# Fitting a helical minibinder to YiaG

YiaG is a DNA-binding transcriptional regulator from Pseudomonadota, and the sequence used here may represent one domain of it. Its site in this study was a mostly helical surface of hydrophobic side chains, exposed backbone and several charged residues.

Target sequence: MFHYKDCGLSIVWLINGYAQEKMNKGFAYRIEDKSGLHRLIAKALINRRGSLTGREMYFIRSEMNLLTRELGEKMGVGASIVSQWEQSCHPLPRGADIALRTIYVGLLLEESERELHVHLLSESGQDRFIEQLIFRFIDRQWQRYVPLPGSPAEIEPI

Starting 72-residue binder: MTKQERKHDLRPLKAGIKLGREITDDIYASQLEKLKKAGKATKKALKKLDKKFTKIYKKQDKQAKKLLKEVG

Structure prediction before any mutation:
């Protein structure tokens, strides 16, 4: 597996769909269909039960192609507050978490997907289990890989 | 939590609740439009759609009240 950190998140792993390239002073890598991958990452984040972090907010805002001011306007807060939240590894305030997910649903999800999400007001817990996000590239498309319960670190298709 | 910090939690929460209702309204209108266009807007079909969305709205209101209490 490859630990995909360049998206700014520490929880993303790729089974395949990457190629490592040699450089003068190290390695670079190329990711198949990065925009498709980032869309799936964002969808996985907004469906996660625990509160999102500021770093995850930054990722989701970038996916929505919004400036901090534009997201702030949608949330009823100033751009500086959005920036302060995004610089943190801590969970967002509950209101910000709910607003962020709802804004994403309204802007980027297809109409058929939005119905499934209109029931999702945040179910933030006090203890957040850090779920790793695992993806595989098959048939020219990214797919979320969910390991079977109790399985070892082996990767199986969903 | 300070008064200003509480405003920064309540404002996004209220915005999210309002937007969630607007999204639900749009979905309801779209499904109603699809029934009319297909010539399937029978009395039974309209009643079924209304019942479906009445349940959704009630659940959203319950959840919104709970969240406003927890934050406020």
């Amino acid at each position: 597996m490859f630990h995909y950190k360049d998206c700014g998140l520490s929880i993303v792993w790729l089974i395949n769909g990457y190629a490592q390239e040699k450089m003068n002073k190290g390695f670079a890598y190329r990711i198949e269909d990065k925009s498709g991958l980032h869309r799936l990452i964002a969808k996985a984040l907004i469906n996660r039960r625990g509160s999102l972090t500021g770093r995850e907010m930054y990722f989701i805002r970038s996916e929505m192609n919004l400036l901090t001011r534009e997201l702030g306007e949608k949330m009823g807060v100033g751009a500086s507050i959005v920036s302060q939240w995004e610089q943190s590894c801590h969970p967002l305030p509950r209101g910000a978490d709910i607003a962020l997910r709802t804004i994403y649903v309204g802007l980027l999800l297809e109409e058929s997907e939005r119905e499934l999400h209109v029931h999702l007001l945040s179910e933030s817990g006090q203890d957040r289990f850090i779920e790793q996000l695992i993806f595989r590239f098959i048939d020219r498309q990214w797919q979320r890989y969910v390991p079977l319960p109790g399985s070892p670190a082996e990767i199986e298709p969903i | 939590m300070t008064k200003q910090e509480r405003k920064h939690d309540l404002r996004p929460l209220k915005a999210g609740i309002k937007l969630g209702r607007e999204i639900t309204d749009d979905i309801y209108a779209s499904q109603l439009e699809k029934l009319k266009k297909a010539g399937k807007a029978t009395k039974k079909a309209l009643k079924k759609l209304d019942k479906k969305f009445t349940k959704i709205y009630k659940k959203q209101d319950k959840q919104a009240k709970k969240l406003l209490k927890e934050v406020g």

The binder's first helix ran from target Met75 and Gly95, past Thr102, to Arg114 and Glu115. Its second helix met target Ile98 and His119 and formed salt bridges with Arg94 and Glu115.

Each step altered the parent, meaning the best design up to that point. All structures and binding effects were computed, and confirming them would take experiments.

## The first helix near target Met75 and Gly95

The first step, Pro12→Tyr/Gly20→Leu, was predicted to diminish binding sharply. In the parent, binder Pro12 nestled among target Met75, Val77, Gly95 and Ala96, while Gly20 grazed target Thr102. The variant could not be placed reliably and was dropped. This step alone could not show which substitution was responsible.

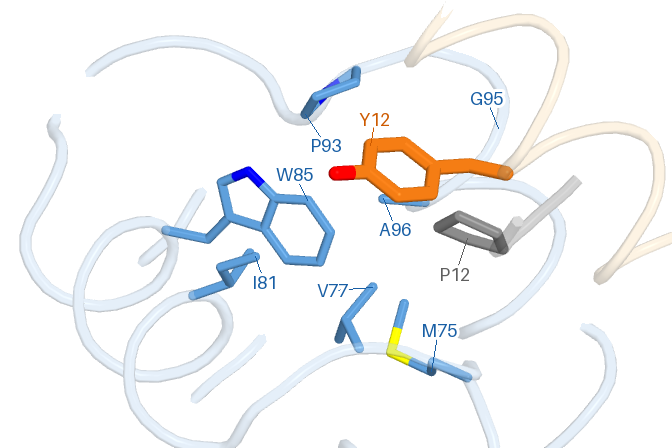
Pro12→Tyr, with the old side chain in gray, the new one in orange and target residues, including Met75, Val77 and Gly95, in blue. In every panel, a dashed line is a polar contact in that particular model; the discussion ignores those that don't recur across predictions.

Pro12→Tyr/Lys52→Arg also scored far below the parent. Binder Lys52, on the second helix, had formed a salt bridge with target Glu115, and arginine preserved the positive charge, yet no dependable complex emerged. Suspicion fell on the bulky tyrosine common to both steps.

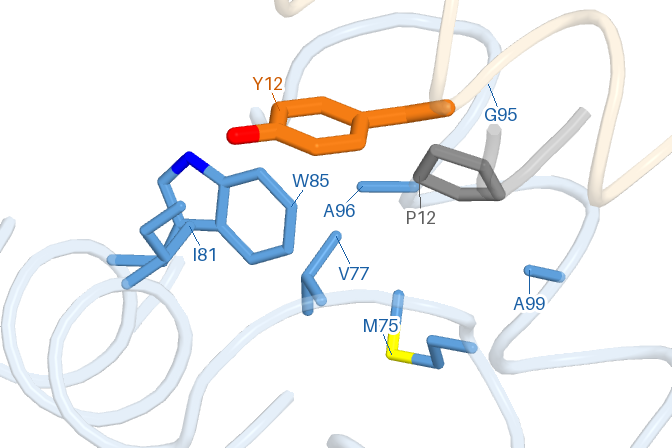
Pro12→Tyr beside target Met75, Trp85 and Ala96.

Pro12→Lys, on its own, was expected to hurt badly. Changing this one residue was enough to leave the binding arrangement uncertain. A long, charged side chain probably suited the largely nonpolar niche by target Met75 and Val77 poorly, since burying a charge means stripping away its water.

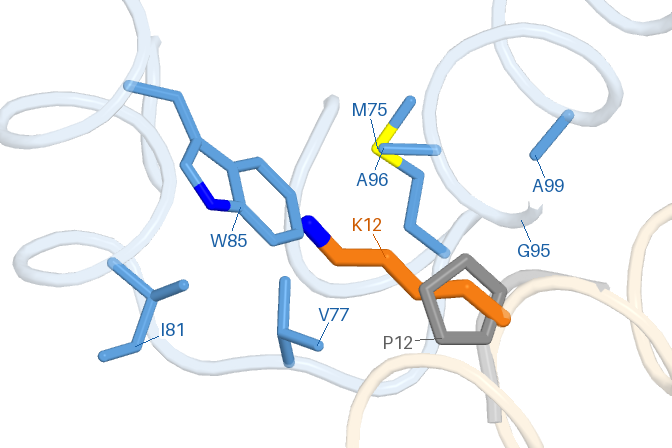
Pro12→Lys laid onto the parent's pose, near target Met75, Val77 and Trp85.

Ala15→Gln scored about level with the parent. Both side chains rested against target Met75, and binder Asp9 picked up a contact with target Pro93. This first-helix position apparently had room for a longer polar residue without rewarding it, so alanine stayed.

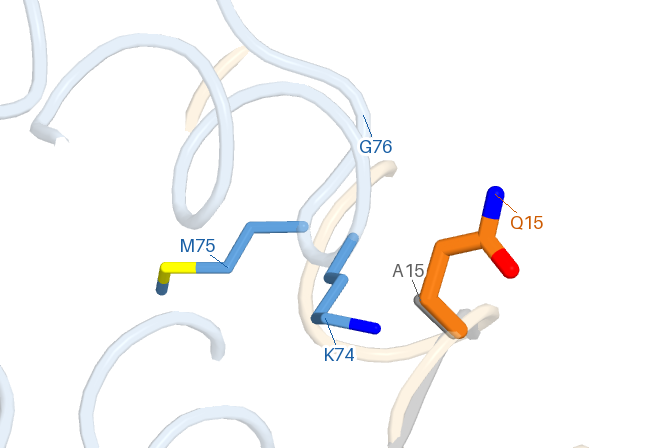
Ala15→Gln alongside target Lys74, Met75 and Gly76.

## Both helices across the middle of the site

Leu19→Ile/Lys59→Glu was computed to be favorable, and the variant became the parent. On the first helix, Ile19 met target Thr102 and Ile103 just as leucine had. On the second, residue 59 only brushed target His119 before and after its charge reversal. The contacts did not explain the gain, and neither substitution could be credited alone.

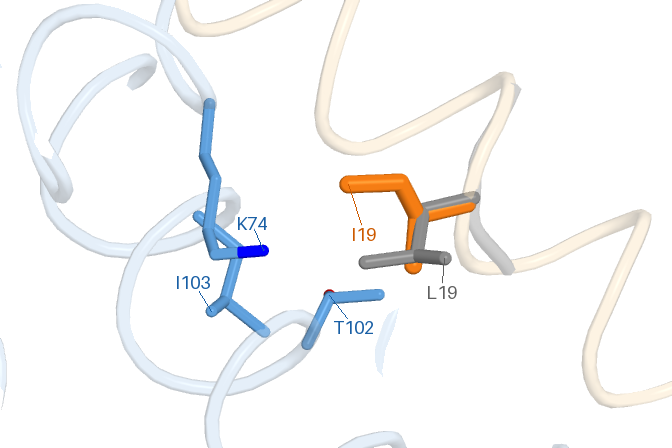
Leu19→Ile with target Lys74, Thr102 and Ile103.

Gln63→Tyr underperformed in silico. The second-helix glutamine had lain against target Leu121 and Ser122, and tyrosine kept those neighbors while also reaching Glu123. A wider footprint was evidently no guarantee of a better fit, and glutamine was retained.

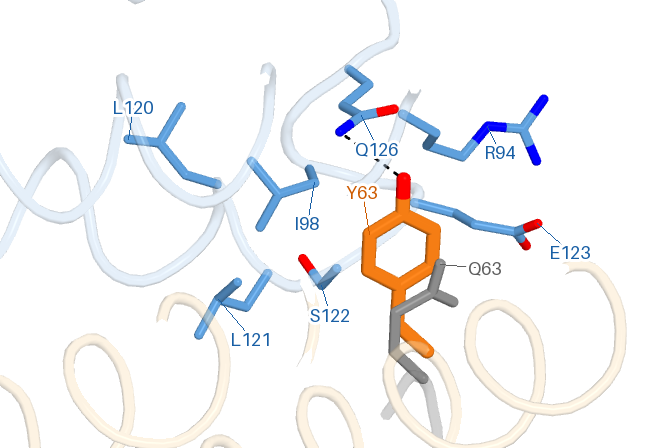
Gln63→Tyr near target Leu121, Ser122 and Glu123.

## Along the face of the first helix

Pro12→Asn/Thr24→Ile was computed to be strongly unfavorable. Binder Pro12 had contacted target Val77, Gly95 and Ala96, and Thr24 had leaned on target Val118, but the variant had no convincing placement. A polar amide in proline's niche was a plausible cause, although crowding by the isoleucine could not be excluded.

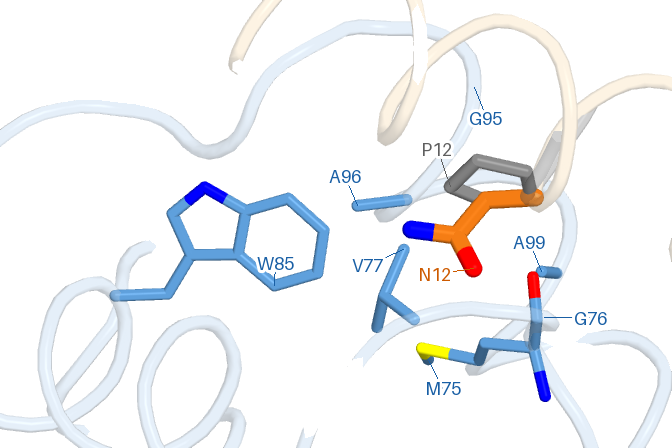
Pro12→Asn superimposed on the parent's pose, with target Val77, Gly95 and Ala96.

A large drop in binding was predicted for Ile27→Arg. Binder Ile27 had sat against target Arg114 and Glu115, whose hydrocarbon stems can support nonpolar packing. With arginine, the complex became uncertain. Losing that packing, or bringing a positive charge close to Arg114, may have outweighed any attraction to Glu115.

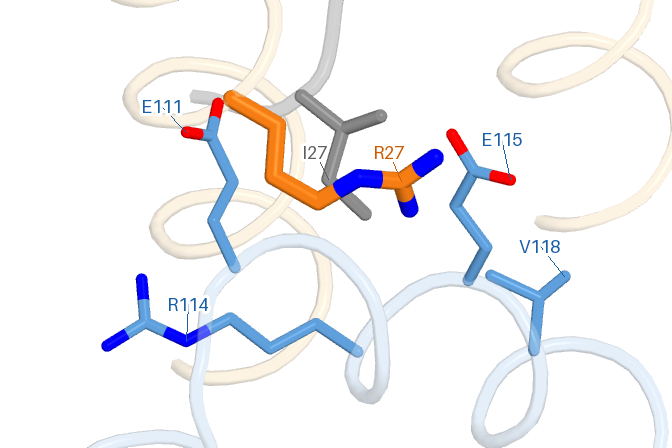
Ile27→Arg among target Glu111, Arg114, Glu115 and Val118.

Pro12→Leu/Leu13→Trp scored far below the parent. Both original residues touched target Gly95, with proline also meeting Val77 and Ala96. Enlarging them together gave no trustworthy arrangement, perhaps because the helix ran too close to the target's backbone to accept the bulk.

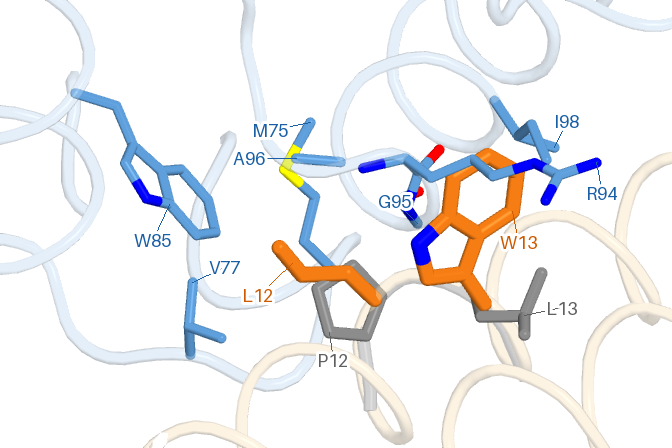
Pro12→Leu/Leu13→Trp laid onto the parent's pose, near target Met75, Gly95 and Ile98.

Gly20→Leu by itself was predicted to boost binding and was carried forward. Where glycine had hardly reached target Thr102, leucine extended to Val118 and Leu121, and binder Leu67 also gained contact with Leu121. The new side chain probably filled a hydrophobic gap, and leucine favors a helix more than glycine does. This further implicated tyrosine in the first step's loss.

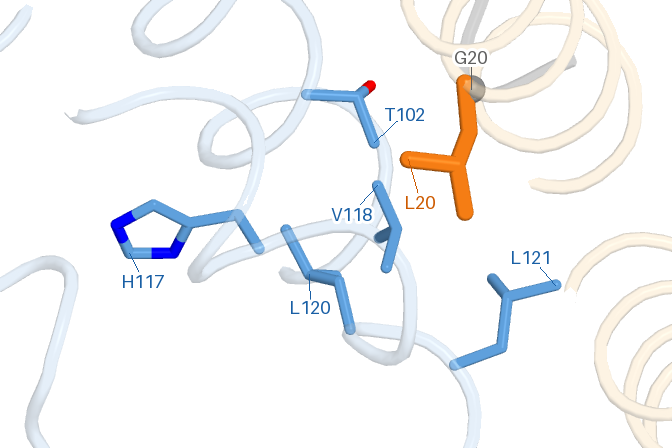
Gly20→Leu facing target Thr102, Val118 and Leu121.

His8→Met/Pro12→Phe was expected to hurt and was set aside. Binder His8 had rested on target Ile81, whereas methionine merely skimmed Val77. Phenylalanine kept proline's neighbors, so a large ring could be accommodated in this parent. Binder Asp9 gained a hydrogen bond to the backbone of target Ala96, and binder Arg11 traded packing on target Gly76 for a backbone hydrogen bond. Either substitution could have caused the decline.

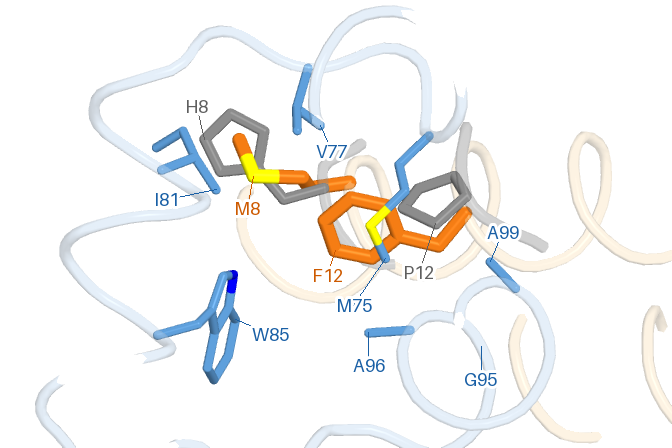
His8→Met/Pro12→Phe with target Met75, Val77, Ile81 and Gly95.

## Around target Thr102 and Leu121

Ile19→Val/Ala64→Ser was computed to be roughly neutral, leaving the parent in place. The shorter valine held on to target Thr102 but lost Ile103. On the second helix, alanine and serine both made only glancing contact with target Leu121.

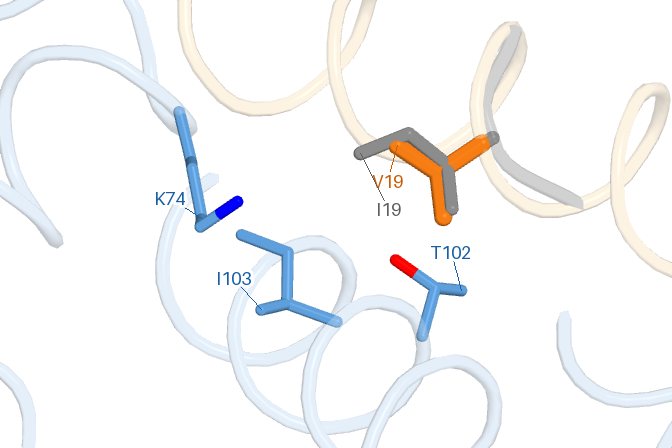
Ile19→Val beside target Lys74, Thr102 and Ile103.

Gln63→Glu/Ala64→Asp underperformed severely in silico. Binder Gln63 had contacted target Leu121 and Ser122, with Ala64 at the fringe of Leu121, and the variant could not be positioned with confidence. Adjacent negative charges beside a hydrophobic target residue may have been costly, though their effects were not separated.

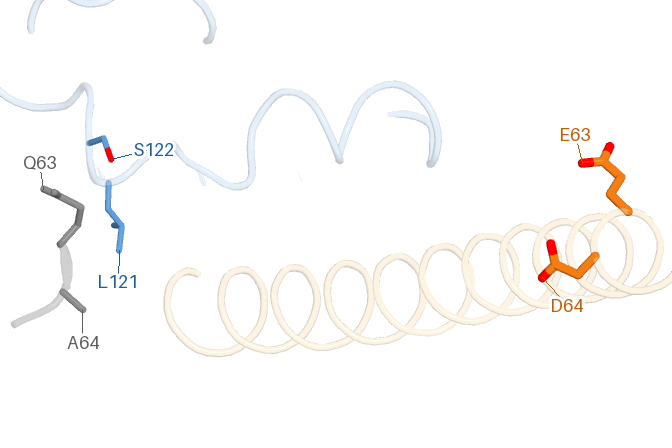
Gln63→Glu/Ala64→Asp overlaid on the parent's pose, by target Leu121 and Ser122.

## The patch around target Val77 and Trp85

Pro12→Ala outperformed the parent in silico and was kept. Proline's close packing gave way to light contacts with target Met75, Trp85, Gly95, Ala96 and Ala99. Meanwhile, binder Asp9 settled against target Gly95 and gained a hydrogen bond to the Ala96 backbone. Alanine may have helped by staying small while restoring the helical backbone hydrogen bond that proline cannot donate.

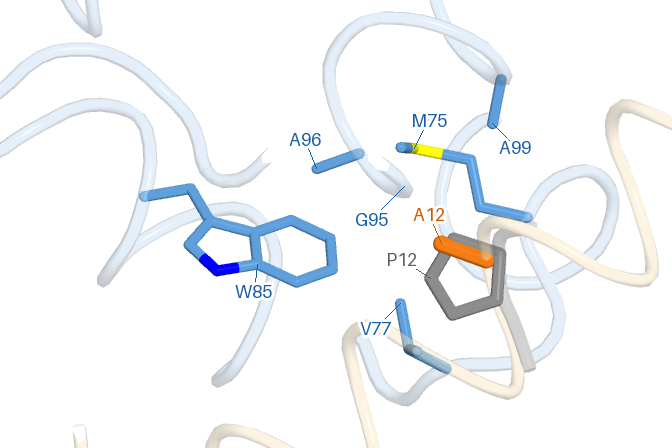
Pro12→Ala amid target Met75, Trp85, Gly95, Ala96 and Ala99.

His8→Gln was expected to make little difference and was not adopted. Glutamine lay against target Val77 and Ile81 as histidine had, suggesting that this first-helix contact did not require a ring.

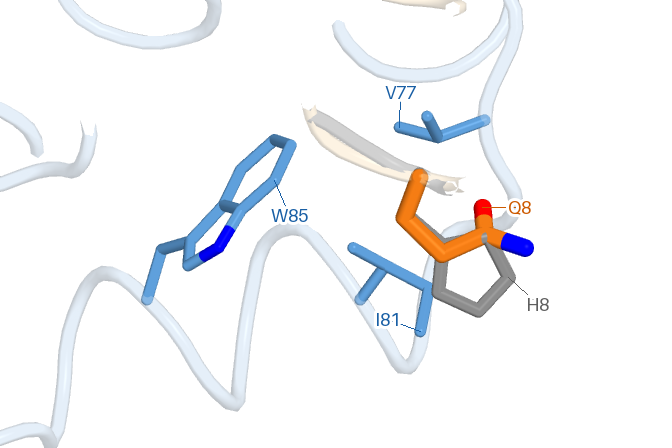
His8→Gln next to target Val77, Ile81 and Trp85.

His8→Asn likewise scored on a par with the parent. The shorter amide retained target Ile81 and gave up Val77 at no evident cost. Histidine remained.

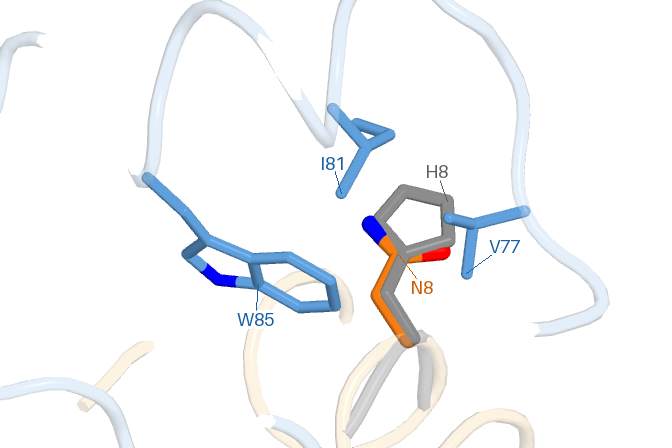
His8→Asn with target Val77, Ile81 and Trp85.

## The central patch and the second helix's tip

Taken alone, Ile19→Val was predicted to leave binding essentially unchanged. In this parent, valine reached both target Thr102 and Ile103, as isoleucine did. Either branched side chain seemed adequate, and isoleucine stayed.

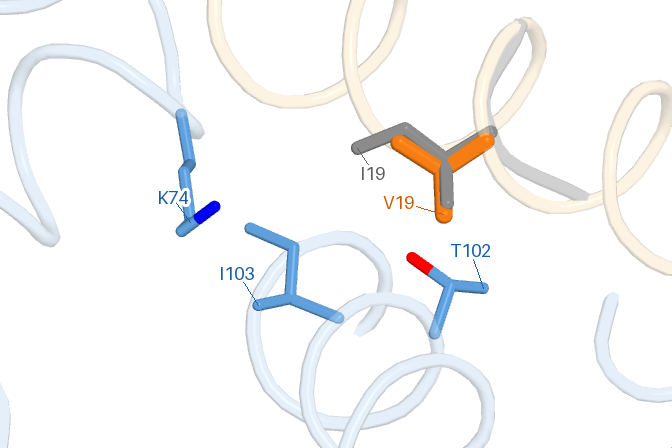
Ile19→Val opposite target Thr102 and Ile103.

Leu20→Tyr was computed to be unfavorable. Tyrosine preserved leucine's contacts with target Thr102, Val118 and Leu121, added His117, and made hydrogen bonds to the target backbone from His117 through Leu121. However, binder Glu59 lost its packing against target His119. Fitting a larger ring and burying its hydroxyl may have cost more than the bonds returned, and leucine was retained.

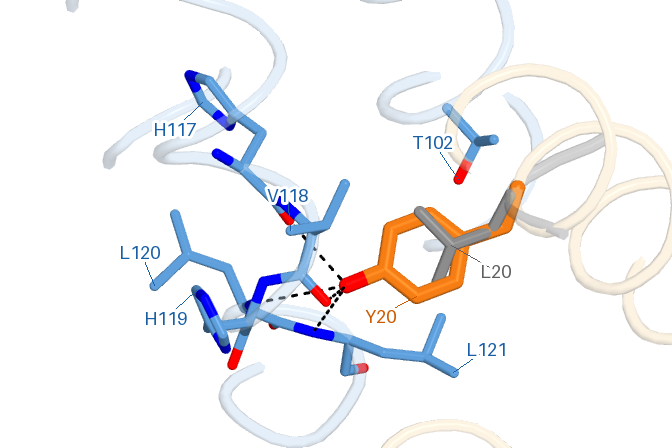
Leu20→Tyr beside target Thr102 and the stretch from His117 to Leu121.

Val71→Glu scored about the same as the parent and was not kept. Near the end of the second helix, valine had just grazed target Arg94. Glutamate lightly touched Arg94 and Gly95 without forming a salt bridge, while binder Leu13 lost contact with target Ile98. Simply placing opposite charges near each other brought no predicted benefit.

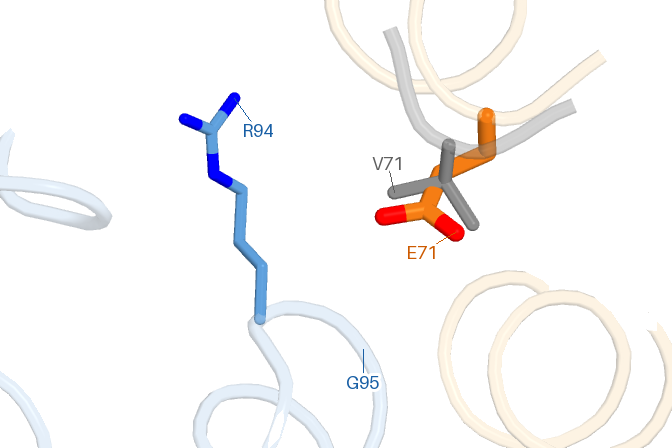
Val71→Glu near target Arg94 and Gly95.

## What the YiaG surface favored

The best design carried Pro12→Ala/Leu19→Ile/Gly20→Leu/Lys59→Glu. It scored far above the starting binder, and its interface was predicted with confidence.

Final sequence: MTKQERKHDLRALKAGIKILREITDDIYASQLEKLKKAGKATKKALKKLDKKFTKIYKEQDKQAKKLLKEVG

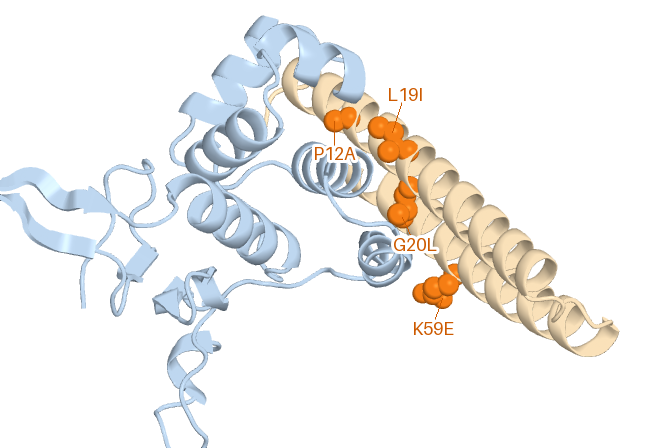
The whole final complex, with the target in pale blue, the binder in pale orange and side chains that differ from the start as orange spheres.

The predictions favored a first helix with a small residue, alanine, at position 12, and Asp9 nearby to bond with the backbone of target Gly95 and Ala96. Farther along, they favored aliphatic side chains: isoleucine or valine at 19 against target Thr102 and Ile103, leucine at 20 against Val118 and Leu121, and isoleucine at 27 against Arg114 and Glu115. Binder positions 8, 15 and 71 tolerated the polar replacements tried.

On the second helix, the preferred model kept Gln63 against target Leu121 and Ser122, Leu67 against target Ile98 and Leu121, and Lys52 paired with target Glu115. Of these binder residues, only Gln63 was tested alone.

The predictions argued against lysine at binder position 12, tyrosine at 20 or 63, and arginine at 27. Paired substitutions also cautioned against other residues larger than alanine at 12, and against an acidic pair at 63 and 64. Overall, they favored matching each side chain to the space available over simply adding contacts.